# Reviewing a minibinder for the thioesterase PaaI

The starting design is an 89-residue helical minibinder set against a patch of strands and loops on hydroxyphenylacetyl-CoA thioesterase PaaI from Halobacteria. Nothing here was tested at the bench, so all structures and binding outcomes are computed.

Target sequence: MADIDAVRRHIESDAYCETLGIDLVSLEEGMAKTRLEVTDDLTNFHGTPHGGAIYSLADAAFAAASNSDGETAVALETNISYLEAVEVGTVLTATADKTHDGGRTAEYEVVVADEGDERIATFRGRVYKP

Starting binder sequence: SDYEKYLELLDEVEDRVFEYLEEDYRNGSPSFGEEAAEEAKALFREKAQQIDDPELLAEFERRRRSMVAALSNPAFLAALRAAFERQEQ

Predicted structure:
Amino acid sequence: MADIDAVRRHIESDAYCETLGIDLVSLEEGMAKTRLEVTDDLTNFHGTPHGGAIYSLADAAFAAASNSDGETAVALETNISYLEAVEVGTVLTATADKTHDGGRTAEYEVVVADEGDERIATFRGRVYKP
Amino acid sequence: SDYEKYLELLDEVEDRVFEYLEEDYRNGSPSFGEEAAEEAKALFREKAQQIDDPELLAEFERRRRSMVAALSNPAFLAALRAAFERQEQ
């Protein structure tokens, strides 16, 4: 049924994520996982994966997790550390978990890993919950 | 632990700053957010005196600068106000 599929495609959490090919794999209270295949379109002039794509994958997991905790969340700060090189064709997952709850604020850690669970990057984000 | 204490201090400062902003919003202040950056500086300075570990102090000071920058940014303040308005709906 084409109409059912069209409705599903109209339901989308983030147009930026759609543009990059970032999928939401799972979402629970305070936890989210996103996935991205690194394609040629996500590379810099040298043909290596763009750090911005890896950041965006982690940020999507962070945004999903932080806004799934029963409250709207506003990002205060994020940072990322890049740990390992990635090749085109690699499938990356970002897993966000809440690591601290300060009441009005919370902190999330995101681990970006490849298919073999090698840590590609770590990301930390802090939010305010109005 | 030293890190747990650091997080408690950070939480206390940020909680007080956002409590101030929430009150300012509820009172309909025409200058929403203007004094919050100065208040944040004072609160961070006060609590920094309780941090002995130099690496945690450096991180605490980095978070102060990030918070002050956000509170001095009209785009951030507009986003925050919009979030408050959505909560009222």

Binder helix 1 runs past the target's H100, R104, T105 and R126, presenting several acidic side chains and the ring of F18. Helix 3 makes salt bridges to the target's E107 and R124, while helix 4 lies against its L76, Y128 and P130. Every swap is made in the binder, and each candidate is compared with the template, meaning the best design so far.

## D11Q

D11, in helix 1, hydrogen-bonds to the target's H100, rests against G102 and forms a salt bridge with R126. Honestly, the D11Q mutant looks like a large step backward in predicted binding. It cannot be placed reliably on the target, so its contacts are unknown. Glutamine is longer and uncharged, and either difference could matter here.

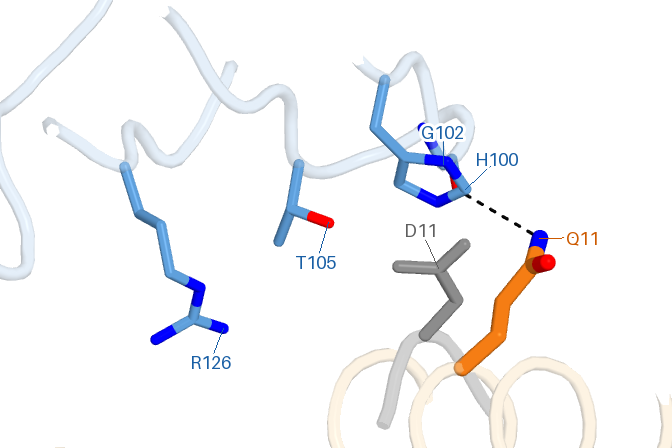
D11Q beside target H100, G102, T105 and R126, with the old side chain gray, the new one orange and target residues blue. Throughout, dashed lines are the polar contacts of just the one model drawn; the discussion ignores those that don't recur across predictions.

## D11Y

This candidate puts tyrosine in place of the same aspartate next to the target's H100 and R126. The predicted consequence of D11Y is weakened binding. Again, no dependable binding arrangement emerges. With both an amide and an aromatic ring losing ground, the site probably prefers a short, acidic side chain.

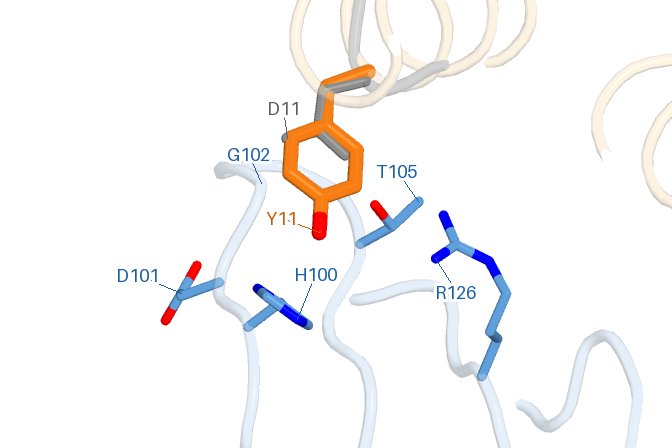
D11Y with target H100, D101, G102, T105 and R126.

## L10E/E14M

In helix 1, L10 leans on the target's R126, while E14 pairs with that arginine and touches T105. It seems that L10E/E14M, when placed in the template, is favorable to predicted binding, and both swaps carry forward.

E10 now forms the salt bridge to R126, despite sitting near the target's acidic E107, and M14 lies against T105. Binder D11 and E59 lose their bridges to R126 and R124, respectively, and binder R62 comes near R126. Moving the acid may keep the arginine paired while giving the threonine's methyl group a nonpolar neighbor, though neither swap can be credited alone.

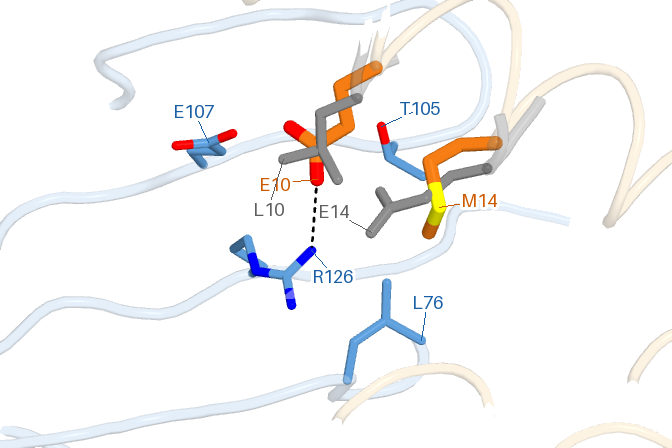
L10E/E14M with target L76, T105, E107 and R126.

## D15Q

D15, further along helix 1, forms a salt bridge with R104 in a target loop. The binder bearing D15Q is predicted to engage the target much less tightly than the template does. Q15 only grazes R104. Binder F18 also leaves T105 and F84 leaves Y128, although A83 reaches P130. The charge pair may help set the position of the whole binder.

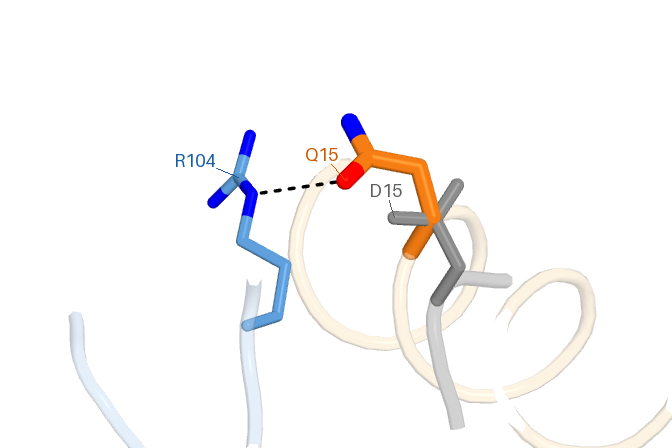
D15Q with target R104.

## L80V

L80, in helix 4, rests on the target's Y128. Predicted binding after L80V is better than that of the template, so valine is kept. V80 touches both V74 and Y128, and binder A83 takes over from Q87 against P130. A shorter hydrophobic side chain plausibly lets the helix settle closer to this nonpolar patch.

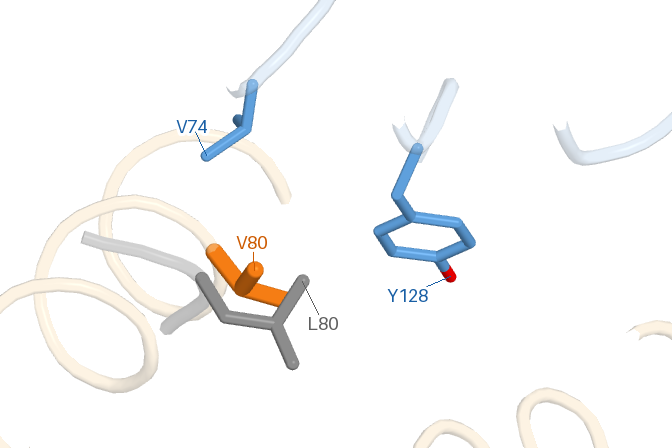
L80V with target V74 and Y128.

## D11Q on the L10E/E14M/L80V template

In this template, D11 still hydrogen-bonds to the target's H100 and touches G102, but no longer pairs with R126. Honestly, the D11Q mutant looks like a step backward in the prediction here too. Q11 hydrogen-bonds to the backbone of G102 and gives up H100. Since there is no R126 bridge to lose, the histidine contact appears valuable in its own right.

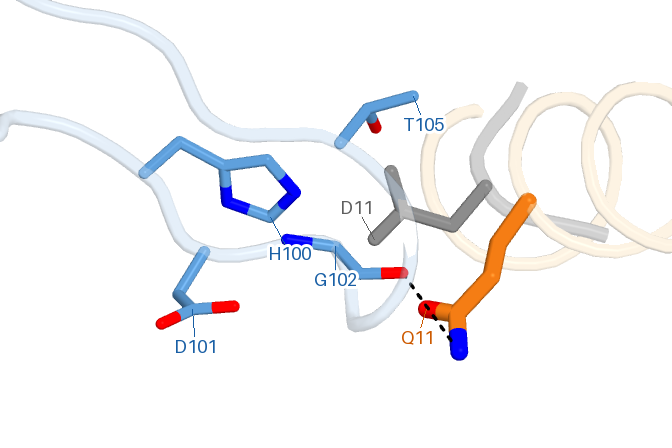
D11Q with target H100, D101, G102 and T105.

## S66A

S66, in helix 3, hydrogen-bonds to the target's E77 and R126. The computed consequence of S66A is preserved binding, and the template keeps serine. Alanine has no hydroxyl and only brushes those residues. The hydrogen bonds may contribute little because water can satisfy the same groups.

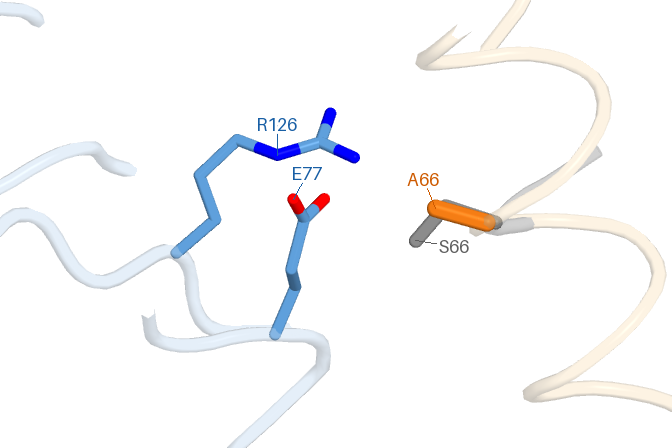
S66A with target E77 and R126.

## D15P

Here proline replaces the helix 1 aspartate that pairs with the target's R104. It seems that D15P is strongly unfavorable to predicted binding. P15 makes no lasting contact with the target, and binder D11 comes away from G102. Proline may distort the helix, but glutamine also fares badly here, so the missing charge is the likely common cause.

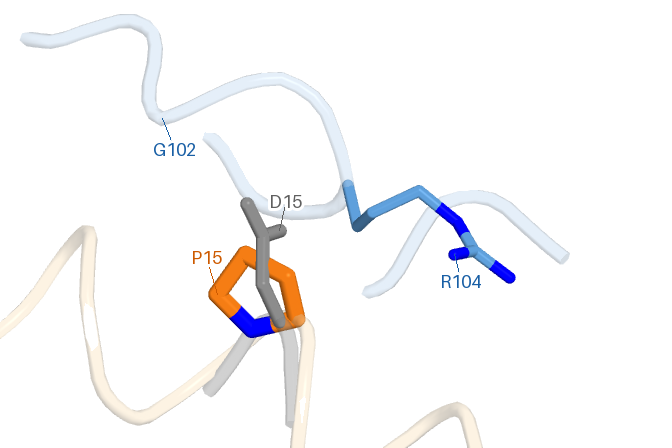
D15P with target G102 and R104.

## F18Y/E22Q

In helix 1, F18 sits against the target's T105 and Y128, while E22 forms a salt bridge with R104 and a hydrogen bond with Y128. The binder bearing F18Y/E22Q is expected to engage the target far less tightly than the template does.

Y18 shifts to R104 and P130, and Q22 loses its hold on the target. Binder L21 and M67 reach Y128, but D11 no longer rests against H100, D15 loses R104 and V80 leaves V74. The added hydroxyl, the removed charge or both may be displacing helix 1.

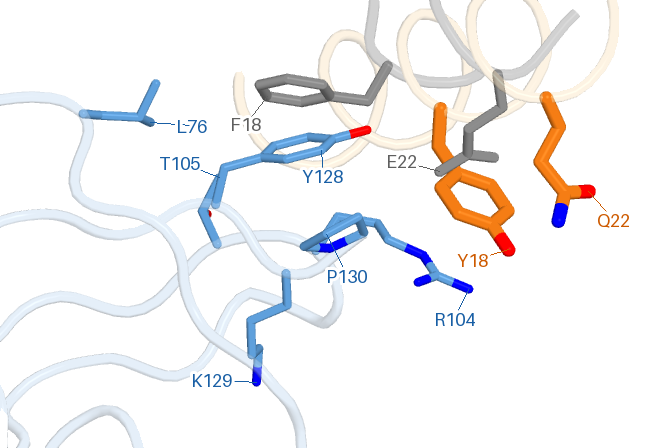
F18Y/E22Q with target L76, R104, T105, Y128, K129 and P130.

## M14P/F18W

M14 and F18, a turn apart in helix 1, both touch the target's T105, and F18 also meets Y128. Modelled binding after M14P/F18W is far worse than that of the template.

P14 hardly reaches T105. W18 contacts L76, R104 and Y128 and hydrogen-bonds to T105, but binder E10 and D15 lose their salt bridges and D11 no longer lies against H100. Either a proline within the helix or the bulkier ring could account for the disruption.

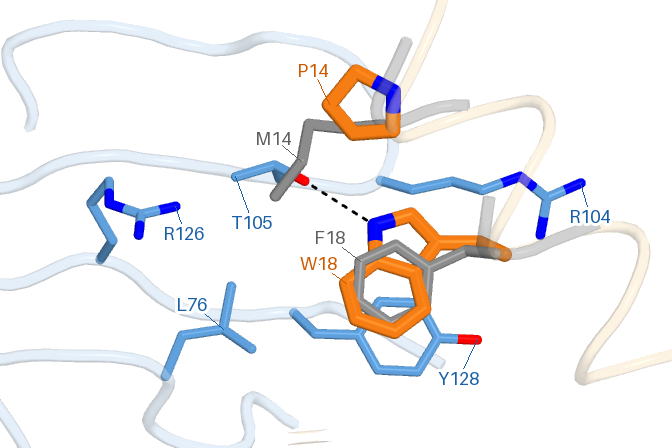
M14P/F18W with target L76, R104, T105, R126 and Y128.

## A83N

A83, in helix 4, lies against the target's P130. Honestly, the A83N mutant looks like a major step backward for predicted binding. N83 still touches P130, and the losses appear over in helix 1, where D15 parts from R104, F18 from T105 and E22 loses its hydrogen bond to Y128. A larger, polar side chain in this close fit may tilt the binder.

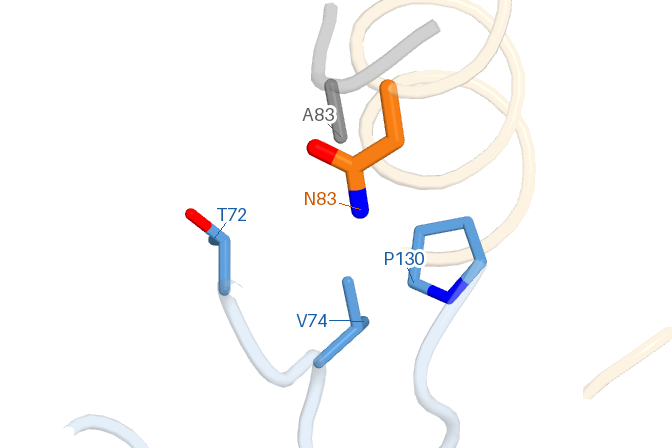
A83N with target T72, V74 and P130.

## M67T

M67, in helix 3, contacts the target's L76. The predicted consequence of M67T is strengthened binding, and threonine joins the template. T67 only skims R126, while neighboring binder S66 now rests against E77. Removing a long side chain may let the helix sit more comfortably, but the contacts do not clearly explain the gain.

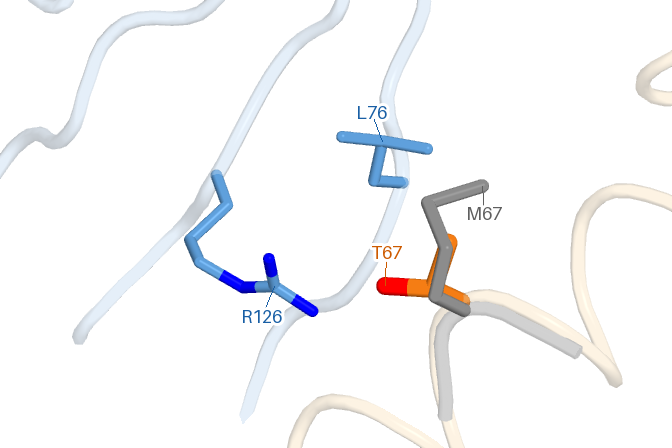
M67T with target L76 and R126.

## V80R

V80 sits in helix 4 against the target's V74 and Y128. It seems that V80R is highly unfavorable to predicted binding. The candidate has no trustworthy placement on the target. A long, charged side chain probably fits poorly on a nonpolar patch where valine already does better than leucine.

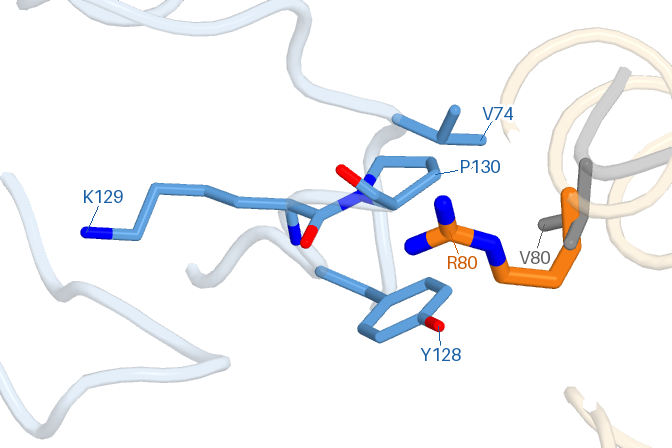
V80R laid onto the template's pose, with target V74, Y128, K129 and P130.

## R62D/Q87F

In the current template, R62 in helix 3 forms a salt bridge with the target's E77, and Q87 in helix 4 hydrogen-bonds to the backbone of P130. The binder bearing R62D/Q87F is predicted to engage the target less tightly than the template does. D62 has no consistent target partner, and F87 makes only glancing contact with T72 and P130. Both polar interactions go with little in return, and either loss could be responsible.

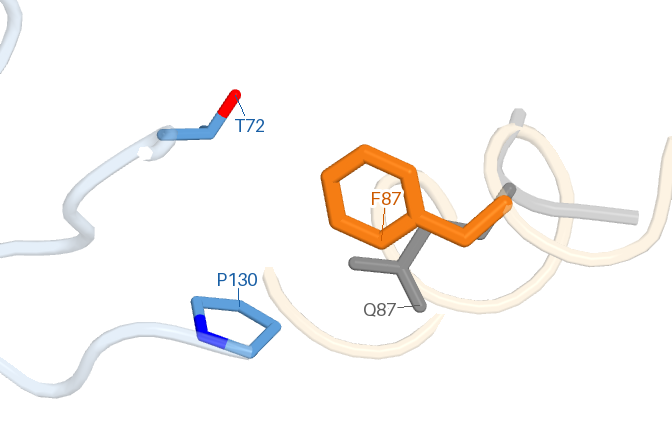
Q87F with target T72 and P130.

## F18H

F18 now lies among the target's L76, T105 and Y128. Predicted binding after F18H is on par with that of the template, which keeps phenylalanine.

H18 hydrogen-bonds to R104 and Y128 and touches P130, while binder L21 reaches Y128 and V80 reaches P130. In exchange, D15 and E22 lose their bridges to R104, and E22 its hydrogen bond to Y128. Histidine appears to take over some of the acids' work, which would explain why losing the D15 bridge is tolerated here.

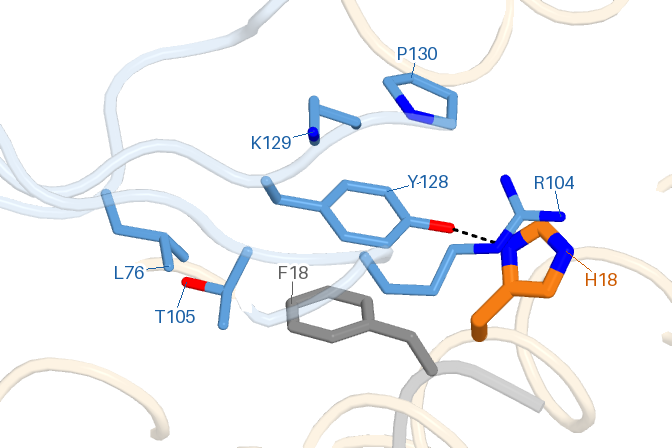
F18H with target L76, R104, T105, Y128, K129 and P130.

## E35S/I51L

Neither E35, in helix 2, nor I51, in a loop, is in regular contact with the target. Honestly, the E35S/I51L mutant looks like a wash in the prediction, and it is not adopted. The new side chains also stay clear of the interface, which probably explains the lack of effect.

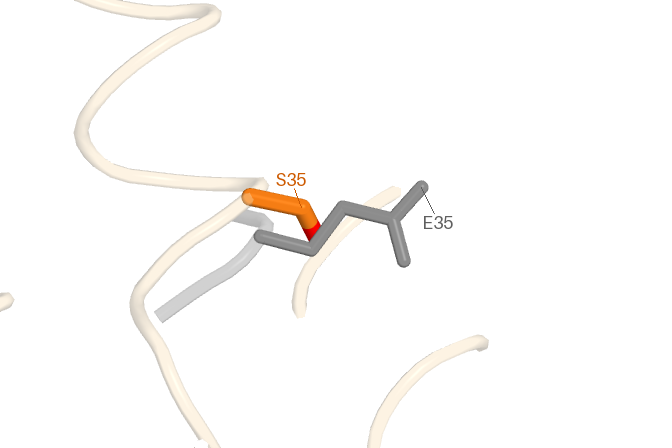
E35S, with no target residue near enough to be drawn.

## E19Y/F84L

E19, in helix 1, forms a salt bridge with the target's R104, and F84, in helix 4, covers Y128 and P130. The computed consequence of E19Y/F84L is preserved binding, so the template stands.

Y19 has only a light touch on R104, and L84 retains just P130, which binder Q87 now also leans against. Binder S66 eases off E77, F76 off Y128 and V80 off V74. Neither original side chain seems essential, perhaps because other acids still serve R104 and leucine remains nonpolar.

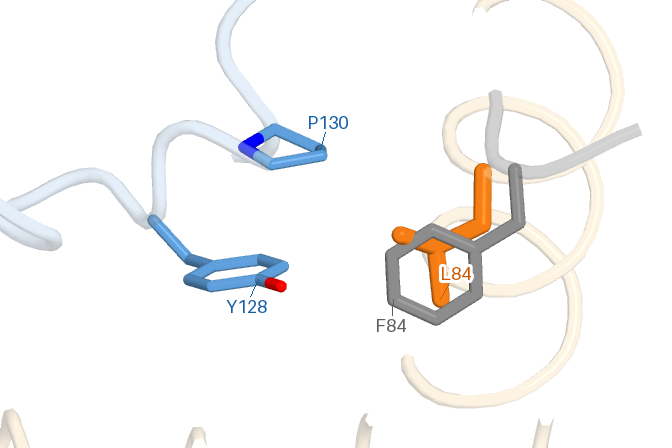
F84L with target Y128 and P130.

## The resulting design

The best design overall carries L10E/E14M/M67T/L80V. It is predicted to bind far better than the starting design, and its interface is modelled with confidence.

Final binder sequence: SDYEKYLELEDEVMDRVFEYLEEDYRNGSPSFGEEAAEEAKALFREKAQQIDDPELLAEFERRRRSTVAALSNPAFLAAVRAAFERQEQ

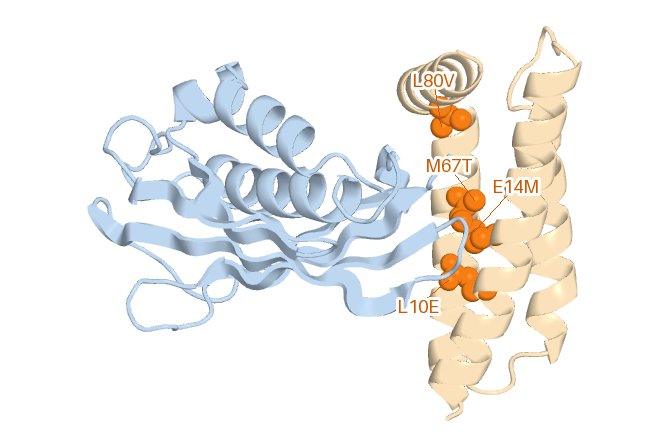
The whole final complex, with the target pale blue, the binder pale orange and the side chains that differ from the start as orange spheres.

## What this target wants

Along helix 1, the predictions favor aspartate at binder position 11 for the target's H100 and at 15 for R104. Glutamate at 10 for R126 and methionine at 14 for T105 are supported as a pair. Position 18 accepts phenylalanine against L76, T105 and Y128, or histidine making hydrogen bonds instead. Tyrosine and tryptophan there lose ground only alongside other swaps, so their own effects remain unresolved. E22 is worth retaining on similarly indirect evidence, while E19 looks more dispensable.

In helix 4, the predictions favor compact nonpolar side chains, with valine at 80 against the target's V74 and Y128 and alanine at 83 against P130. Binder F76 and F84 cover the rest of this patch, though leucine at 84 is tolerated alongside E19Y. In helix 3, threonine is preferred to methionine at 67, and the hydroxyl at 66 is optional. R62 and Q87, which reach the target's E77 and P130 backbone, are best kept, since replacing them together is unfavorable.

The predictions argue against removing the acids at 11 and 15, putting proline into helix 1, and introducing larger charged or polar side chains at 80 and 83.